The target is a DUF1266 domain-containing protein from Pseudomonadota.

Target sequence: MEFLLIILLLCGSLLIRYNREVLLLIKILRHKPFSQNLKKNEQLTIEQQNALSAGLIIAEQHMFCWDSLESDARNSGKREQKYRLRTAWGVFSSESATECLSSFGTLHKLIDVAIDIYLNVPKEQWQSCINEQVPEGYREIIMSYCASLDQASSLLIENKVAENQDELHQILLRGSIAWDLGRLVYIARASYVAGYIDKDQAWQSINSVLPTVKQYFANWKEFGQSYMLGRAVSQPDDANYGLFDIYTQCTTSEESPWLKYPLNN

Starting binder sequence: MSEEIKELLKAYFQADRLFRNFFKALKVIKDERIQLNMIKKFLKALGKIISGKISEEEFEEQIEEFKKSYKKALERNKRGQ

Co-folded model of the target and the binder:
């Protein structure tokens, strides 16, 4: 009897001490793909819906609603977004949010240089090619990306992002710009949820990606392939385990906004 | 103090260390697939702690795995993610 009471008190103290963390755990375990904001009082324009769709993969990763800038406290709250913005993006104020949004979108250029070297230069010549053509400040990271591309290519084939080597080659030629575009949409959404920017500023940044999306991609599948390429090259060791499942759902599920709202509508 | 109470306190302090290191890492990981895998490992280790079926080596190995996950996630976050 006393032993059971002691167990209950000790368990209760841990649940109280870690109450917010336990709620996060429950939120992750109860997450359903492609959630909607049930309290939404406004409909998105077709243009807004398409622009949000560029952030679909990362929205699913962070448990955002696909059809609203507003957050559900159970899915993604202000405190969580402030933490992620500070630790991942260096965003901790309205000023740093605005600066980040205005300057963001250059990582794909480094990855795409590495892809060009990977495709066109024998491996034993990569270092000399980089030393001749790449500014000193970028040489280490571009070499790192070149070294990652065998593994990144294998991941894309293994997870059916590319069906075969011919499609993989086309994905590589198209490049990684979607990795920057999808992340730009996330940063704007997170900054709005964090209270660093207002709704008009958020939509201005989000909508700004759509002309580039339409310039580079015929459909959302091509966008998703470019996004997954950039992710796989950037973070090959973490292998994007759940992210490939998200990509598959985004491209194949009847509930996916990418299928409900095709890019060329 | 009985041997049962000593075992209970050991399990409590092990559980607290597990909670602390697990949630520290979980907070910084963005990828749902990685989060779910970590949750599975956390629940398995917690069950072994409560039942008294975890060795000191197995416990410390799990703690170190969560610490490594935390550091790795910080590195990913710094590289522009």
């Amino acid at each position: 009897m006393e032993f059971l009471l002691i167990i209950l008190l000790l368990c209760g103290s841990l649940l109280i001490r870690y109450n917010r963390e336990v709620l996060l755990l429950i939120k992750i375990l109860r997450h359903k793909p492609f959630s909607q904001n049930l309290k939404k009082n406004e409909q998105l324009t077709i243009e807004q819906q398409n622009a949000l769709s560029a952030g679909l993969i990362i929205a699913e990763q962070h448990m955002f609603c696909w059809d609203s800038l507003e957050s559900d406290a159970r899915n993604s709250g202000k405190r969580e977004q402030k933490y992620r913005l500070r630790t991942a993006w260096g965003v901790f104020s309205s000023e740093s949010a605005t600066e980040c949004l205005s300057s963001f979108g250059t990582l794909h250029k480094l990855i795409d240089v590495a892809i060009d070297i990977y495709l066109n230069v024998p491996k034993e010549q990569w270092q000399s090619c980089i030393n001749e053509q790449v500014p000193e400040g970028y040489r280490e990271i571009i070499m790192s990306y070149c070294a990652s591309l065998d593994q990144a290519s294998s991941l894309l084939i293994e997870n059916k992002v590319a069906e075969n080597q011919d499609e993989l080659h086309q994905i590589l030629l198209r490049g990684s710009i979607a990795w920057d575009l999808g992340r730009l949409v996330y940063i704007a959404r997170a900054s709005y949820v964090a209270g660093y920017i207002d709704k008009d500023q958020a939509w201005q940044s989000i909508n700004s990606v759509l002309p580039t999306v339409k310039q580079y991609f015929a459909n959302w599948k091509e966008f998703g392939q470019s996004y997954m390429l950039g992710r796989a090259v950037s973070q090959p060791d973490d292998a994007n385990y759940g992210l490939f499942d998200i990509y598959t759902q985004c491209t194949t599920s009847e509930e996916s906004p990418w299928l409900k709202y095709p890019l060329n509508n | 103090m009985s041997e049962e109470i000593k075992e209970l306190l050991k399990a409590y302090f092990q559980a607290d260390r597990l909670f602390r290191n697990f949630f520290k890492a979980l907070k910084v990981i963005k990828d749902e697939r990685i989060q779910l895998n970590m949750i599975k490992k956390f629940l398995k280790a917690l069950g072994k702690i409560i039942s008294g079926k975890i060795s000191e080596e197995e416990f410390e190995e799990q703690i170190e795995e969560f610490k490594k996950s935390y550091k790795k996630a910080l590195e990913r976050n710094k590289r522009g993610q």

Every structure here is modelled, and each effect comes from a predicted score for the interface rather than a measurement.

## Step 1: Positions 8 and 27

What do the binder swaps L8V and K27E do to the starting design?

Result: Predicted binding is reduced, and the model cannot place the variant reliably. Binder Leu8 lay against target Ile6, Ile7 and Leu10, while Lys27 formed a salt bridge with target Glu21. Valine has less reach and glutamate could repel Glu21, so either may be responsible.

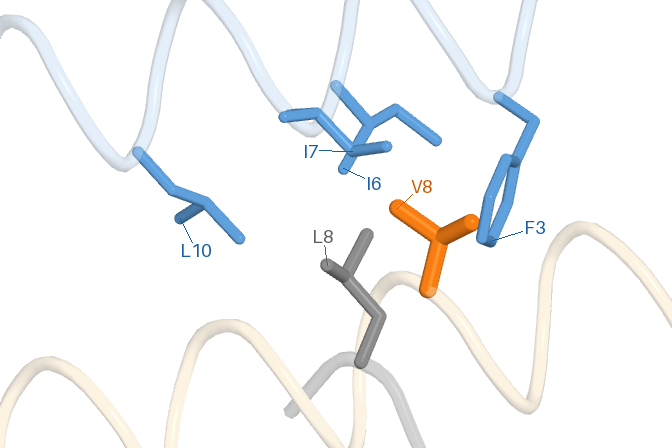
L8V overlaid on the earlier pose near target Phe3, Ile6, Ile7 and Leu10, with the old side chain gray, the new one orange and target residues blue. Throughout, dashed lines are the polar contacts of just the one model drawn; a bond that most other predictions lack is treated as absent in the text.

## Step 2: Positions 32 and 33

How does the start respond to E32R and R33T in its second helix?

Result: The predicted effect is positive, and this becomes the running best. Binder Glu32 only grazed the target, whereas arginine hydrogen-bonds to the backbone of target Ile28 and rests against His31 and Met63. Thr33 gives up a salt bridge to target Asp245 but touches Gly242 and Leu243. The closer fit at 32 may outweigh that loss.

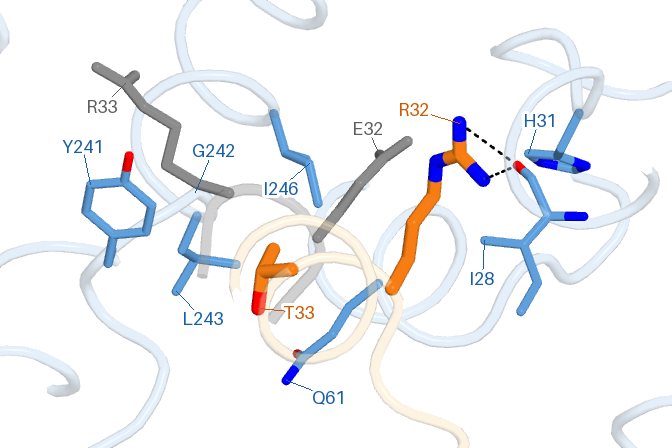
E32R and R33T with target Ile28, His31, Gln61, Gly242 and Leu243.

## Step 3: Positions 35 and 37

What follows from Q35E and N37T in the same helix?

Result: Predicted binding is essentially unchanged, so neither swap is kept. Binder Glu35 retains the contact with target Ile28 and adds a salt bridge to target Arg74, to no evident benefit. Neither residue at 37 steadily touches the target.

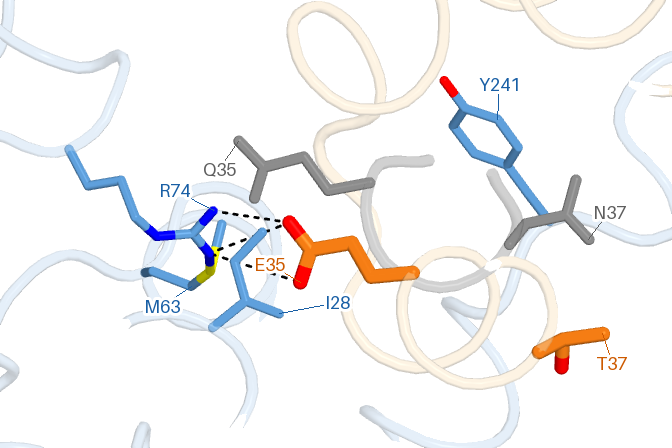
Q35E and N37T with target Ile28, Met63, Arg74 and Tyr241.

## Step 4: Positions 8, 15 and 32

How do L8Q, A15R and R32M compare with the running best?

Result: The score is about level, and the running best stays. Binder Gln8 loses most of leucine's nonpolar packing, while Arg15 gains contact with target Leu14. Met32 trades the hydrogen bond to target Ile28 and contact with His31 for packing on Ile246. Gains and losses may cancel.

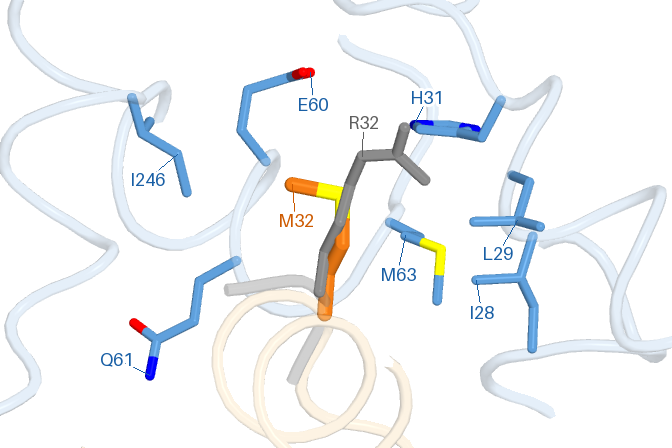
R32M with target Ile28, His31, Gln61, Met63 and Ile246.

## Step 5: Positions 12 and 19

What happens with Y12L and F19M in the first helix?

Result: Predicted binding is greatly improved, giving a new running best. Binder Leu12 keeps tyrosine's contacts with target Leu10 and Leu14 but drops its hydrogen bond to Ser13. Met19 touches target Leu14 as well as Tyr18, and binder Phe23 and Leu26 gain packing. Replacing two rigid rings may let the helix settle against this largely nonpolar surface.

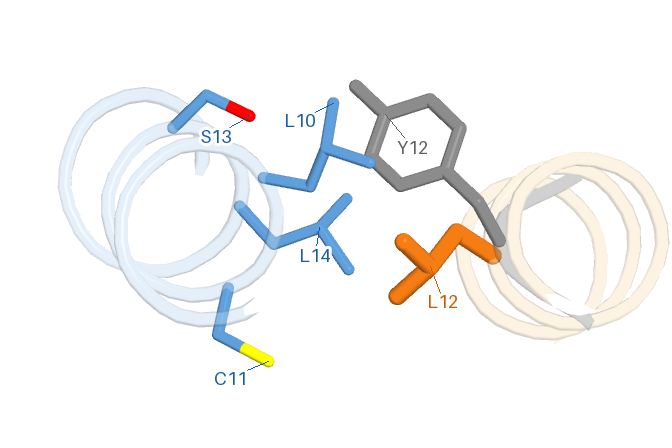
Y12L with target Leu10, Cys11, Ser13 and Leu14.

## Step 6: Positions 27, 30 and 33

What is the effect of K27Y, K30I and T33E?

Result: This variant is superior by the score and becomes the running best. Binder Tyr27 replaces the salt bridge to target Glu21 with a hydrogen bond and also packs against target Leu24, Arg79, Glu80 and Tyr83. In the loop, Ile30 meets target Gln61, His62 and Arg84, where lysine touched Glu80. Glu33 makes no lasting contact, so the broader packing at 27 and 30 is the likelier cause.

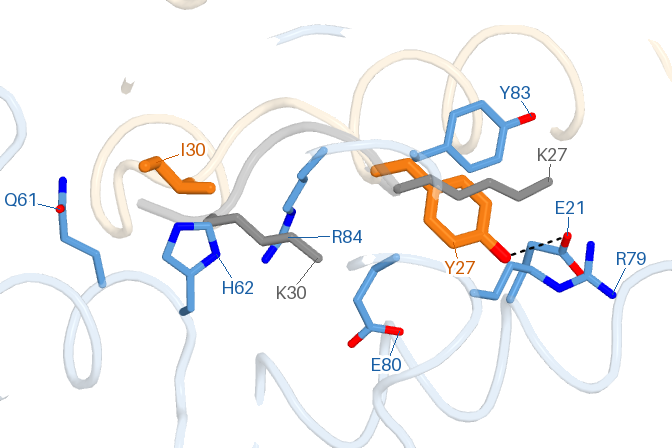
K27Y and K30I, with the old binder overlaid on the new pose, near target Glu21, His62, Glu80, Tyr83 and Arg84.

## Step 7: Positions 12, 16 and 23

How does the first helix take L12F, D16W and F23V?

Result: The predicted effect is strongly negative. Binder Trp16 packs broadly but forfeits aspartate's salt bridge to target Arg17 and hydrogen bonds to Tyr18. Phe12 loses target Leu14, while Val23 keeps its predecessor's partners. Added bulk may be a poor substitute for matched polar contacts.

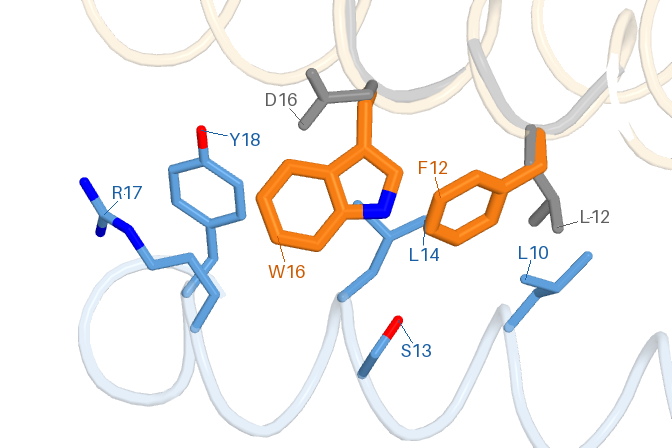
D16W and L12F, with the old binder overlaid on the new pose, near target Leu10, Leu14, Arg17 and Tyr18.

## Step 8: Positions 27 and 31

What comes of Y27E with D31M?

Result: These swaps are expected to hurt badly, and no dependable binding arrangement emerges. Glutamate would replace the binder's well-packed ring with a negative charge near target Glu21 and Glu80. Methionine's side chain also cannot reproduce the hydrogen bond from binder Asp31 to the backbone of target Gly242.

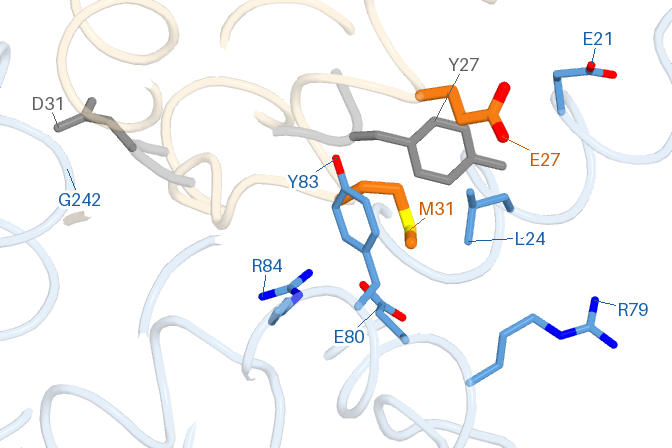
Y27E and D31M with target Glu21, Glu80, Tyr83 and Gly242.

## Step 9: Positions 22, 23 and 27

What about F22V, F23E and Y27E together?

Result: Predicted binding falls sharply, and the binder's placement is uncertain. Binder Phe22 rested on target Leu25, Phe23 on target Tyr18 and Glu21, and Tyr27 also met Glu21. Removing three rings while adding two acids near that glutamate probably combines lost packing with repulsion.

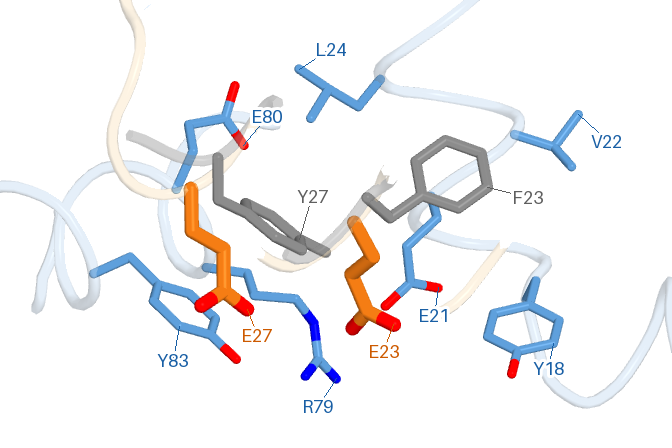
Y27E and F23E overlaid on the earlier pose near target Tyr18, Glu21, Glu80 and Tyr83.

## Step 10: Positions 12, 30 and 31

Where do L12Y, I30Q and D31G leave the design?

Result: It is inferior by the score. Binder Tyr12 regains its hydrogen bond to target Ser13, and Gln30 bonds to target Gln61 but leaves Arg84. Gly31 loses the bond to target Gly242, and binder Tyr27 loses its bond to target Glu21. The new hydrogen bonds apparently do not offset the losses.

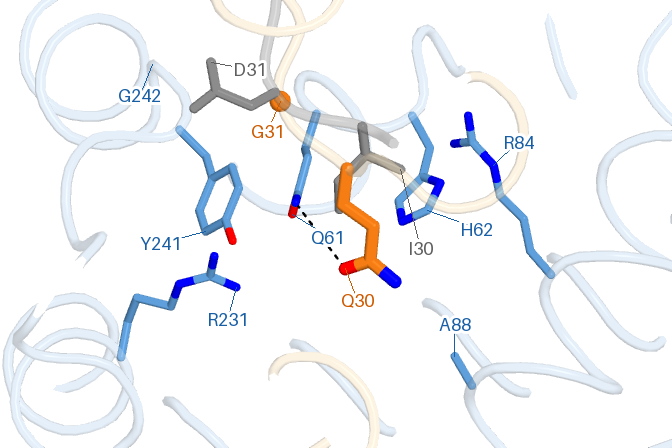
I30Q and D31G with target Gln61, His62, Arg84, Tyr241 and Gly242.

## Step 11: Positions 12, 16 and 77

What do L12I, D16Q and N77F bring?

Result: Predicted binding is reduced. Binder Ile12 no longer reaches target Leu14, and neutral Gln16 loses the salt bridge to target Arg17 and the hydrogen bonds to Tyr18. In the third helix, Phe77 adds target Arg84 to its contact with Ala88, seemingly too little to compensate.

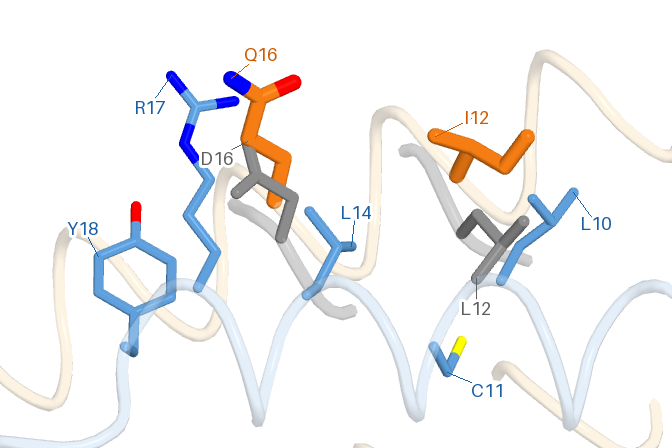
D16Q and L12I with target Leu10, Leu14, Arg17 and Tyr18.

## Step 12: Positions 27 and 81

How does Y27R fare alongside Q81L?

Result: The pair is far inferior by the score. Binder Arg27 only brushes target Glu21, Leu24 and Arg84, despite a charge that could suit Glu21. At the binder's tip, Leu81 packs on target Trp179, Arg231 and Gln235, which glutamine scarcely reached. Losing tyrosine's fit probably matters more.

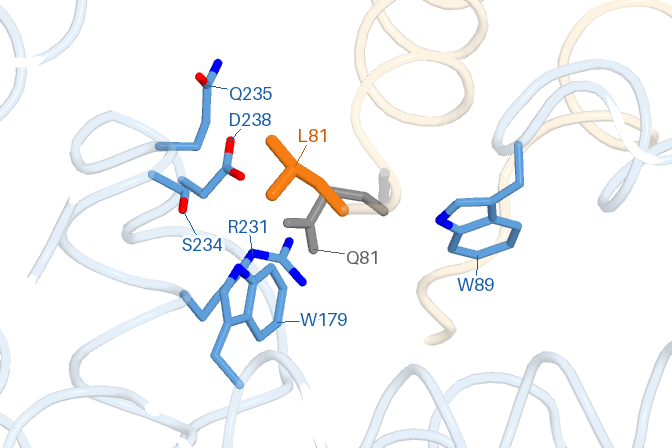
Q81L with target Trp89, Trp179, Arg231 and Gln235.

## Step 13: Positions 12, 28 and 39

What changes with L12A, V28I and I39V?

Result: The predicted effect is heavily negative, with no trustworthy model of the complex. Binder Leu12 covered target Leu10 and Leu14, and Ile39 met target Leu25, Ile28 and Leu29. Shortening both may leave gaps, while enlarging binder Val28 could crowd target Thr87.

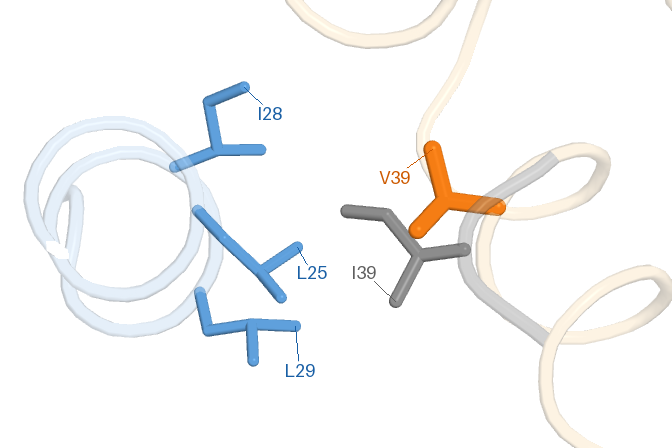
I39V overlaid on the earlier pose near target Leu25, Ile28 and Leu29.

## Step 14: Positions 27 and 30

What is the outcome of Y27H and I30F?

Result: Predicted binding is much reduced. Binder His27 only skims target Glu21 and Leu24. Phe30 leaves target Gln61 and His62 for Glu80 and Tyr83, formerly tyrosine's partners, and binder Val28 and Asn77 lose their contacts. Histidine seems unable to fill tyrosine's place, though phenylalanine may share the blame.

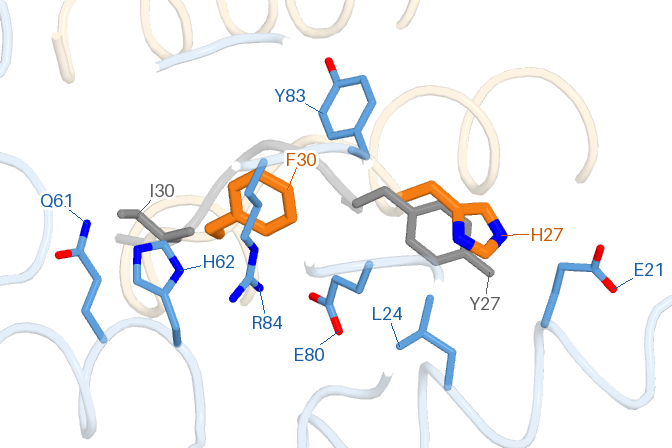
Y27H and I30F with target Glu21, Leu24, His62, Glu80 and Tyr83.

## Step 15: Positions 19, 20 and 77

How do M19F, R20I and N77F perform?

Result: They are expected to hurt. Binder Phe19 touches target Leu14 and Tyr18, position 20 stays peripheral, and Phe77 keeps target Ala88. These contacts do not explain the drop, but binder Glu4, Leu8 and Leu12 all lose packing, suggesting a shift of the first helix.

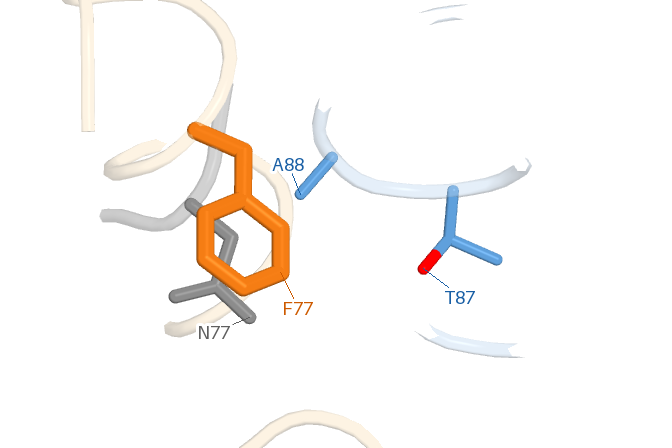
N77F with target Thr87 and Ala88.

## Step 16: Positions 5, 31 and 39

What do I5Y, D31Y and I39M do?

Result: The variant is markedly inferior by the score, and its position on the target is unresolved. Binder Ile5 had no regular target contact. Tyr31 may disrupt the loop's bond to target Gly242, and Met39 may fit target Leu25, Ile28 and Leu29 less well than branched isoleucine.

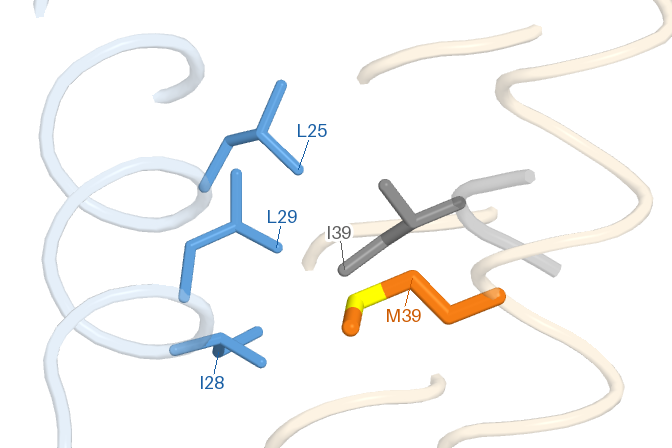
I39M overlaid on the earlier pose near target Leu25, Ile28 and Leu29.

## What this target wants

The best design overall comes from step 6 and carries Y12L, F19M, K27Y, K30I, E32R and R33E. Its interface is confidently modelled, and its predicted binding is far better than the start's.

Final binder sequence: MSEEIKELLKALFQADRLMRNFFKALYVIIDREIQLNMIKKFLKALGKIISGKISEEEFEEQIEEFKKSYKKALERNKRGQ

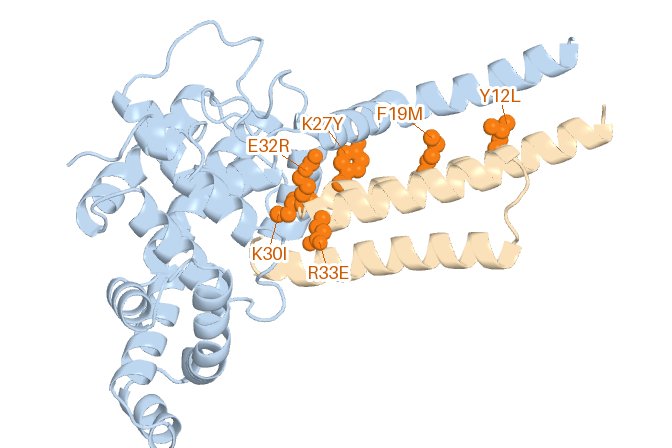
The final complex, with the target pale blue, the binder pale orange and side chains that differ from the start as orange spheres.

Because swaps came in groups, each position's role is an inference. The predictions favor nonpolar side chains along the target's first helical stretch: binder Leu12 against target Leu10 and Leu14, Met19 and Phe23 against Tyr18, and Phe22, Leu26 and Ile39 against the patch from Leu24 to Leu29. They also favor binder Tyr27, which combines broad packing with a hydrogen bond to target Glu21, and Ile30 beside target Gln61, His62 and Arg84.

The favored polar anchors are binder Asp16, paired with target Arg17 and Tyr18, and Asp31, bonded to the backbone of target Gly242. Position 32 appears to accept either arginine or methionine.

The predictions argue against acidic binder residues near target Glu21, aromatic rings or alanine at 12, and replacing Asp16, Tyr27, Asp31 or Ile39. An extra salt bridge or hydrogen bond does not by itself ensure better predicted binding.